The target, a predicted membrane protein from Clostridium (possibly one domain of it): MKKLFIILFSIIMISFNGCRANSSELIENDNSKNNAKLVEAIFAVTGLDNSNEDKYTYYYEDLNDDGVDEVIVCLWGADFGGDESKTMIIFAQRDEGYEYISKTKNINGPIYITDNITNGYRDIVVNAISETKNNNFNVILKYVDETYPVNAATSEEVDINNINIKDKLADDLTDDFGMNLQSVMDS

The starting design, a 67-residue minibinder: SAQIEFNFYRRQIRAAQPNIDLRPEFSDDLRAELQALVDQMKAHLAAGQFDEVEALIQEYKAKVRAA

The site includes target strands around Y58 and L169 and an aspartate-rich target loop that also carries the hydrophobic F177 and M179. Binder helix 1 lies across the site, while helix 3 meets the loop. All structures and binding outcomes here are computed, not measured. Each round mutates the parent sequence, the best design so far, and residues belong to the binder unless marked as the target's.

Round 1. K61, in helix 3, forms a salt bridge with target D172 and rests against target D176 and F177. Is the K61->H variant a weaker or stronger partner for the target?

Result: Weaker, by prediction, so the parent sequence stays. No reliable binding geometry emerges. Histidine, shorter and mostly uncharged, probably cannot replace lysine beside this acidic loop.

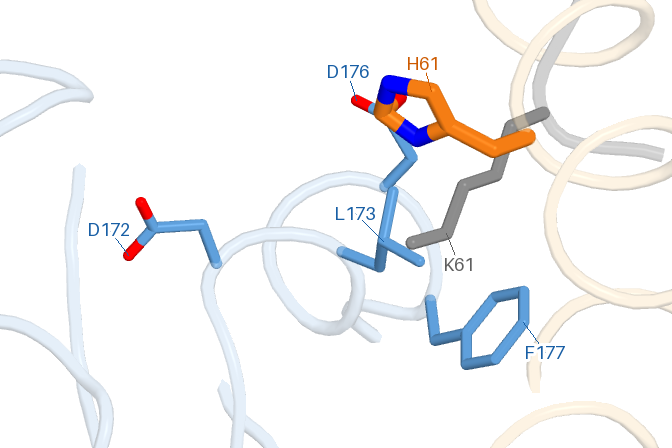
K61->H near target D172, D176 and F177, with the old side chain gray, the new one orange and target residues blue. Dashes in these pictures mark polar contacts in a single prediction; the text goes by what most predictions agree on, which may be fewer bonds.

Round 2. P18, in helix 1, touches target D30, N35 and M179. Does P18->M leave binding unchanged?

Result: No, predicted binding goes up, and the mutation is kept. M18 lies against target M179. The gain may reflect a better hydrophobic fit, or the removal of a proline that interrupts the helix's backbone hydrogen bonds.

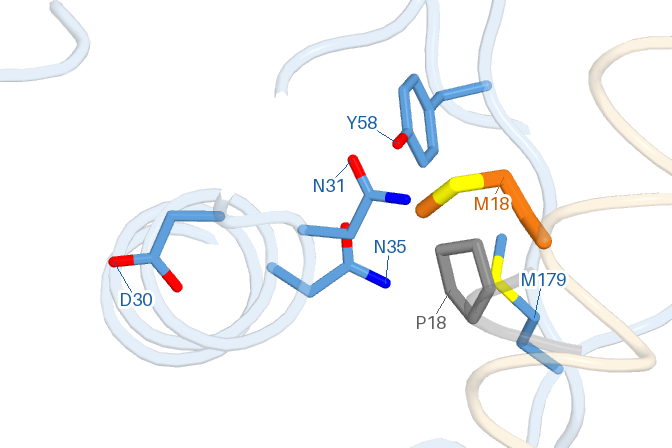
P18->M among target D30, N35, Y58 and M179.

Round 3. In helix 1, Q3 has no lasting contact and I4 touches target I165 and K166. Loop residue R23 hydrogen-bonds to the backbone of target D175 and G178, close to the like-charged target K55. Is Q3->M with I4->T and R23->N something I'd regret ordering, binding-wise?

Result: Probably; predicted binding gets much worse, and the set is dropped. The binder cannot be placed with confidence. Losing isoleucine's hydrophobic bulk or arginine's reach could be responsible.

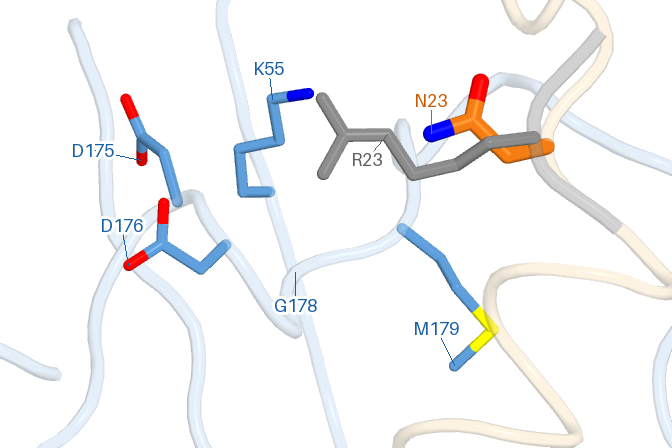
R23->N beside target K55, D175 and G178.

Round 4. A16, in helix 1, sits against target F177. Is the A16->W variant a weaker or stronger partner?

Result: Weaker, the prediction suggests, so alanine stays. Tryptophan touches target D176 and F177, but the binder shifts: N19 and Y60 leave target F177, and K61 loses its salt bridge. The large ring seems to crowd out its neighbors.

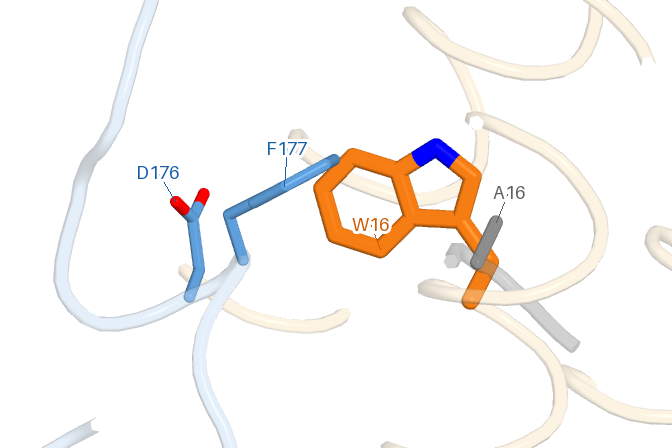
A16->W next to target D176 and F177.

Round 5. The adjacent A15 also touches target F177. Does A15->T leave binding unchanged?

Result: No, predicted binding rises sharply, and T15 joins the parent sequence. It keeps the contact and adds a hydrogen bond to target T57. N19 trades a backbone hydrogen bond at target D176 for one at target G178, while N7 loses its bond to target D167. Threonine likely fits because it offers a hydroxyl to the strand and a small nonpolar surface to the ring.

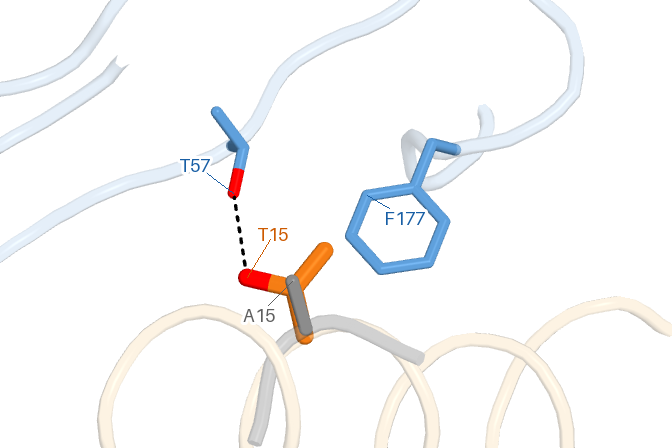
A15->T with target T57 and F177.

Round 6. Q3 has no steady partner. In helix 3, Y60 leans on target F177 and R65 forms a salt bridge with target D176. Would I regret ordering Q3->D with Y60->H and R65->F?

Result: Probably; computed binding is far worse, and none is kept. D3 stays free, H60 and F65 only graze the old partners, and I4 and N19 lose contacts too. A loosened hold by helix 3 is plausible, though no mutation is tested alone.

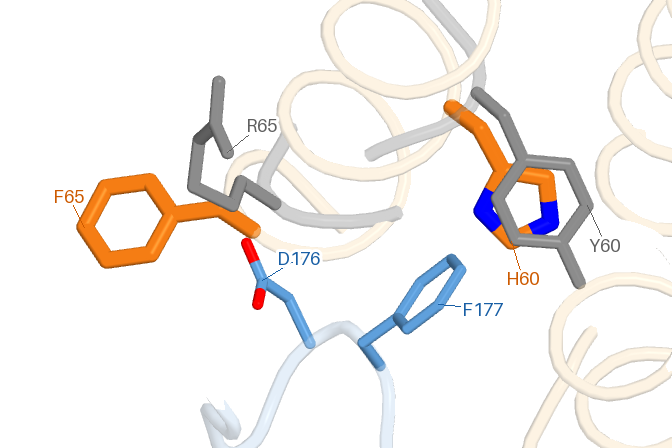
R65->F and Y60->H near target D176 and F177.

Round 7. A16 touches target F177, loop residue E25 hydrogen-bonds to target N180, and K42 in helix 2 meets target I27. Do A16->I, E25->Q and K42->R make a weaker or stronger partner?

Result: Much weaker, as modelled, so the parent sequence stands. I16 still touches target F177, Q25 scarcely reaches target N180, and R42 has no stable contact. N19 and Y60 gain hydrogen bonds to the target backbone, but Q12 and R14 lose contacts. Crowding at position 16 would agree with round 4, although the other mutations may contribute.

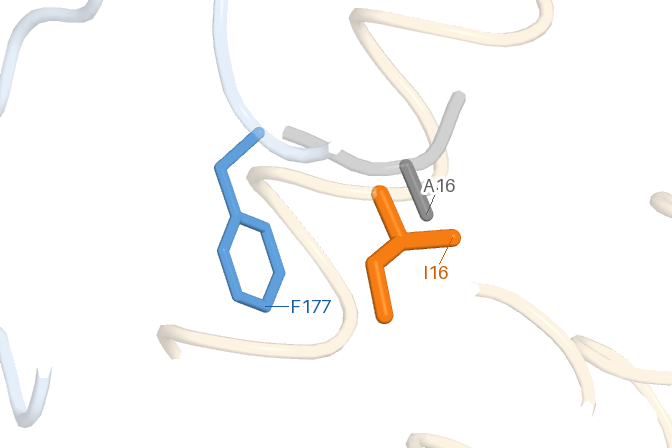
A16->I beside target F177.

Round 8. In helix 1, F8 lies along target K168 through D171 and Q12 touches target F177. L45, in helix 2, has no steady contact. Does combining F8->V, Q12->E and L45->A leave binding unchanged?

Result: No, predicted binding falls steeply, and the set is discarded. There is no dependable placement to inspect. Valine may cover too little of the strand, and glutamate may be repelled by the acidic loop.

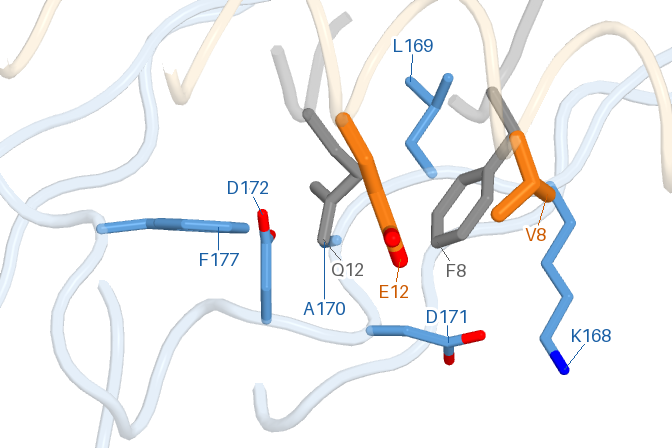
F8->V and Q12->E with target K168 through D172 and F177.

Round 9. R10, in helix 1, touches target L26, while Q12 meets target F177 and L45 has no steady partner. Is R10->K with Q12->R and L45->P an order I'd regret?

Result: Probably; expected binding gets far worse, so nothing carries forward. K10 loses its contact, R12 only brushes target F177, and R14 leaves target Y58, though R23 gains target M179. Proline may also disrupt helix 2, harming the fold without touching the target.

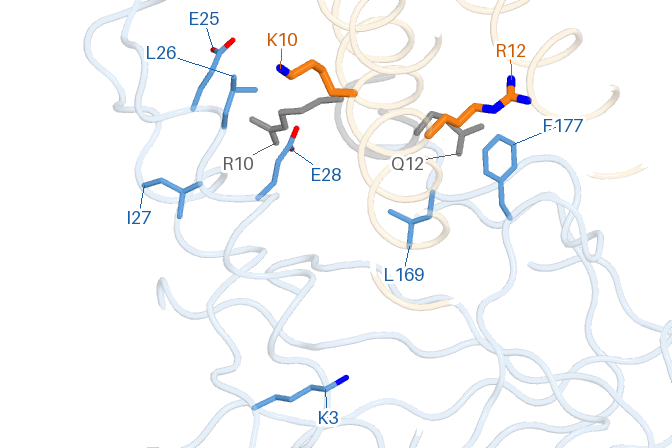
Q12->R and R10->K near target L26, L169 and F177.

Round 10. Late in helix 1, M18 touches target Y58 and M179, and L22 touches target N35 and M179. R23 bonds to the target loop's backbone. Do M18->I, L22->K and R23->L make a weaker or stronger partner?

Result: Far weaker, by prediction, and all are dropped. No trustworthy arrangement is found. Altering both residues on target M179 while removing arginine's hydrogen bonds may unsettle this end of the interface.

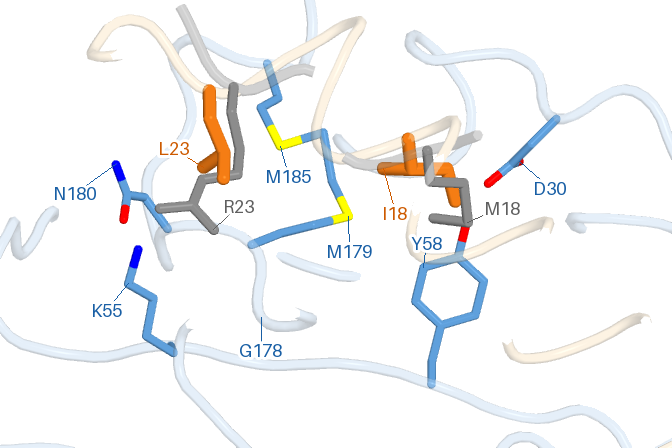
R23->L and M18->I among target K55, Y58, G178 and M179.

Round 11. R11, in helix 1, rests on target Y59 and L169 and forms salt bridges with target E61 and D167. L22 touches target N35 and M179, and K42 meets target I27. Does combining R11->T, L22->F and K42->A leave binding unchanged?

Result: No, modelled binding goes up, and all three enter the parent sequence. T11 retains only target Y59, F22 keeps leucine's partners, and A42 has none. The binder shifts: N7 bonds to target D167, Q12 moves from target F177 to the backbone of target L169, R23 gains target M179, and R14 leaves target Y58. The new seating may outweigh the lost salt bridges, but no single mutation can be credited.

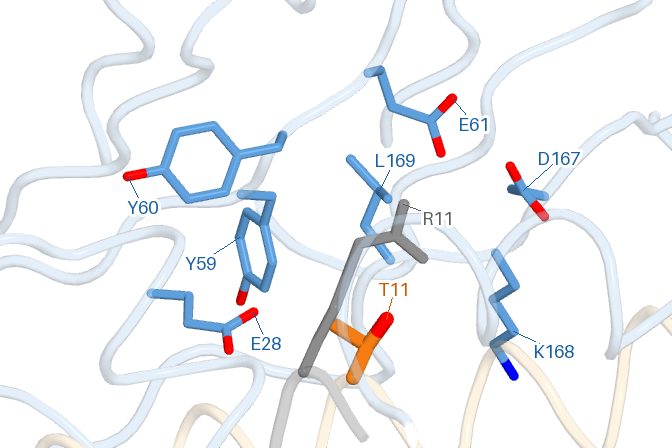
R11->T near target Y59, E61, D167 and L169.

Round 12. R14, in helix 1, now only skims target E25, L26 and N29. Is R14->F something I'd regret ordering?

Result: Probably; predicted binding gets worse, so arginine remains. Phenylalanine settles against target Y58 and Y60, and the binder moves. That movement may cost more than the aromatic contacts provide.

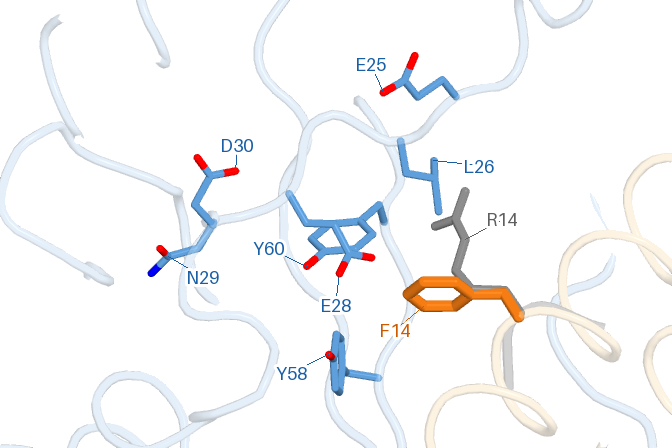
R14->F among target E25, L26, N29, Y58 and Y60.

Round 13. R10 and Q17, in helix 1, now lack steady contacts. R23 bonds to the backbone of target D175 and G178 and touches target M179. Do R10->I, Q17->E and R23->Q make a weaker or stronger partner?

Result: Apparently neither, as computed, and the parent sequence is retained. In a shifted arrangement, I10 meets target I11, E17 grazes target K3, L4 and I7, and Q23 touches target M179 and hydrogen-bonds to target N180. These contacts, and less repulsion from target K55, may offset those that N7 and N19 lose.

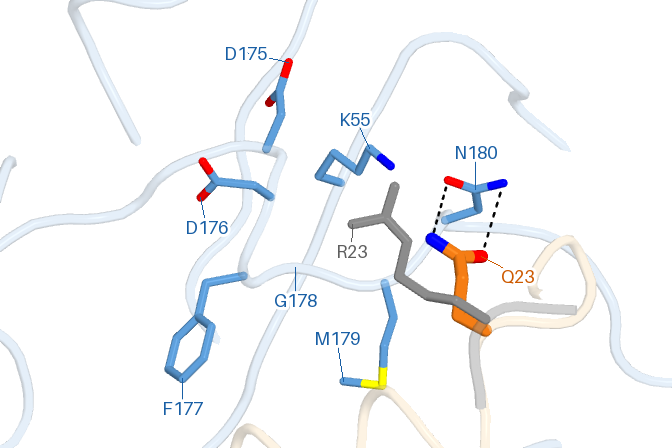
R23->Q beside target K55 and D175 through N180.

Round 14. Q3, at the start of helix 1, just brushes target F5. Does Q3->G leave binding unchanged?

Result: Yes, predicted binding is about the same, and glutamine stays. G3 makes no lasting contact, while R14 picks up target N29 and F22 target N34. The side chain at position 3 probably contributes little.

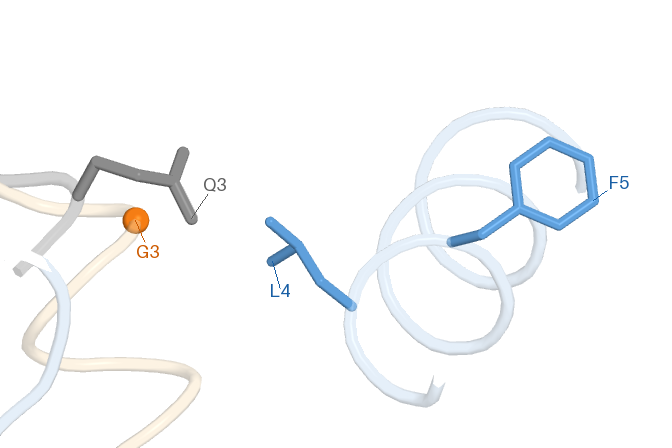
Q3->G near target L4 and F5.

Round 15. N7, in helix 1, hydrogen-bonds to target D167. Would I regret ordering N7->A?

Result: Probably; computed binding gets worse, so asparagine stays. Alanine hardly reaches target D167, the binder shifts, and E25 loses its bond to target N180, although T11 gains target L169. Asparagine's amide likely helps hold the helix in its present position.

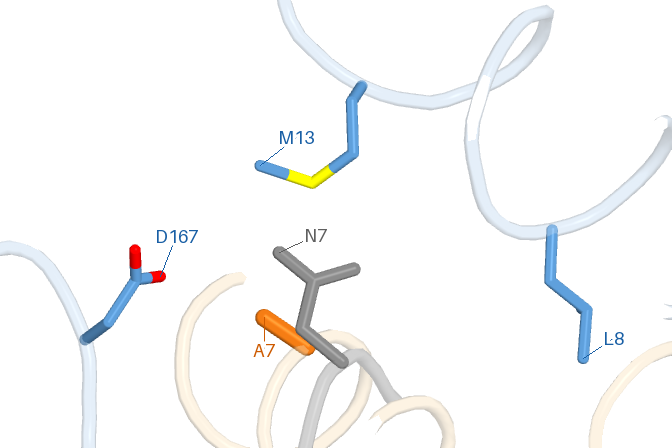
N7->A with target L8, M13 and D167.

Round 16. Q35, in helix 2, has no steady target contact. Is the Q35->D variant a weaker or stronger partner?

Result: Much weaker, the prediction says, and it is set aside. D35 also lacks a partner, yet the binder shifts and N19 swaps its backbone bond from target G178 to target D176. Local contacts do not explain the loss, though aspartate's poor fit in helices might contribute.

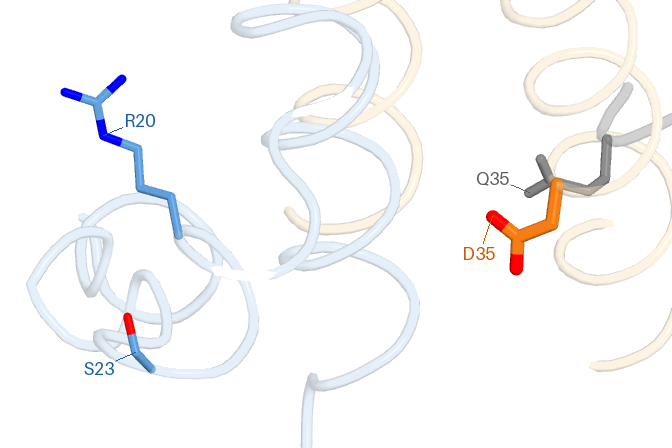
Q35->D with target R20 and S23.

Round 17. F22, at the end of helix 1, rests on target N35 and M179. Does F22->Q leave binding unchanged?

Result: Yes, roughly unchanged by prediction, and phenylalanine remains. Glutamine keeps both partners and hydrogen-bonds to target N35, Y56, Y58 and the backbone of target S32. N19 again switches from target G178 to target D176. The added bonds may only repay the cost of stripping water from polar groups.

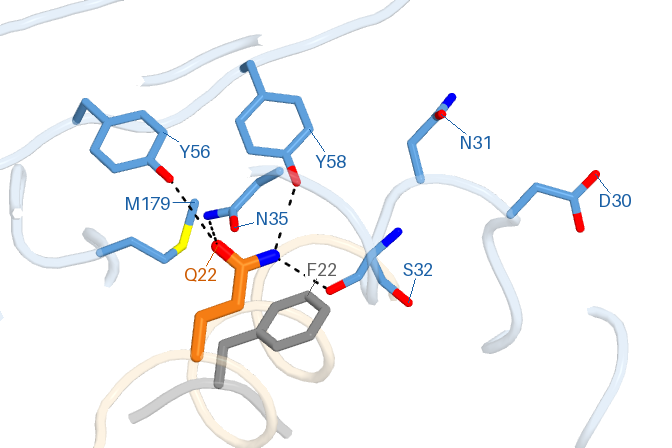
F22->Q among target S32, N35, Y56, Y58 and M179.

The best design carries R11->T, A15->T, P18->M, L22->F and K42->A, and is predicted to bind far better than the start, with a confidently modelled interface: SAQIEFNFYRTQIRTAQMNIDFRPEFSDDLRAELQALVDQMAAHLAAGQFDEVEALIQEYKAKVRAA

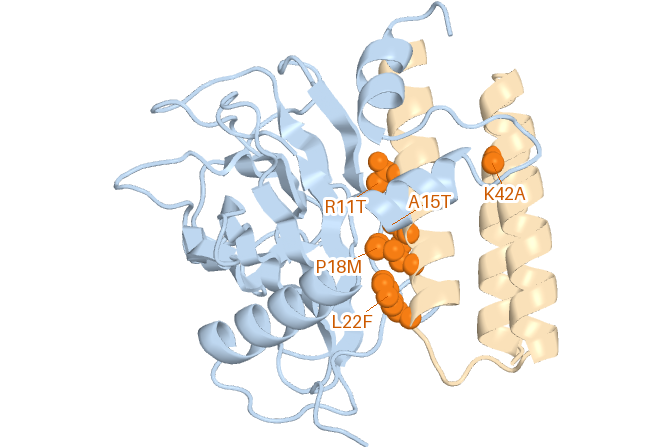
The final complex, with the target pale blue, the binder pale orange and side chains that differ from the start as orange spheres.

What does this target want from a binder?

The predictions favor surrounding target F177 with compact side chains: threonine at 15, which can also bond to the strand, and alanine at 16. They favor methionine over proline at 18, against target Y58 and M179, along with a hydrogen-bonding amide at 7 and a positive lysine at 61 facing the acidic loop. N19 and R23 bond to that loop's backbone. The aromatic F8 and Y60 and the charged R65 also carry the interface, though they are only tested alongside other mutations. Position 22 accepts phenylalanine or glutamine, and position 11 can do without salt bridges.

The predictions disfavor bulk at 16, phenylalanine at 14, aspartate at 35 and, less certainly, charge at 12 or proline in helix 2. Extra contacts alone do not ensure better predicted binding, especially when they displace existing ones.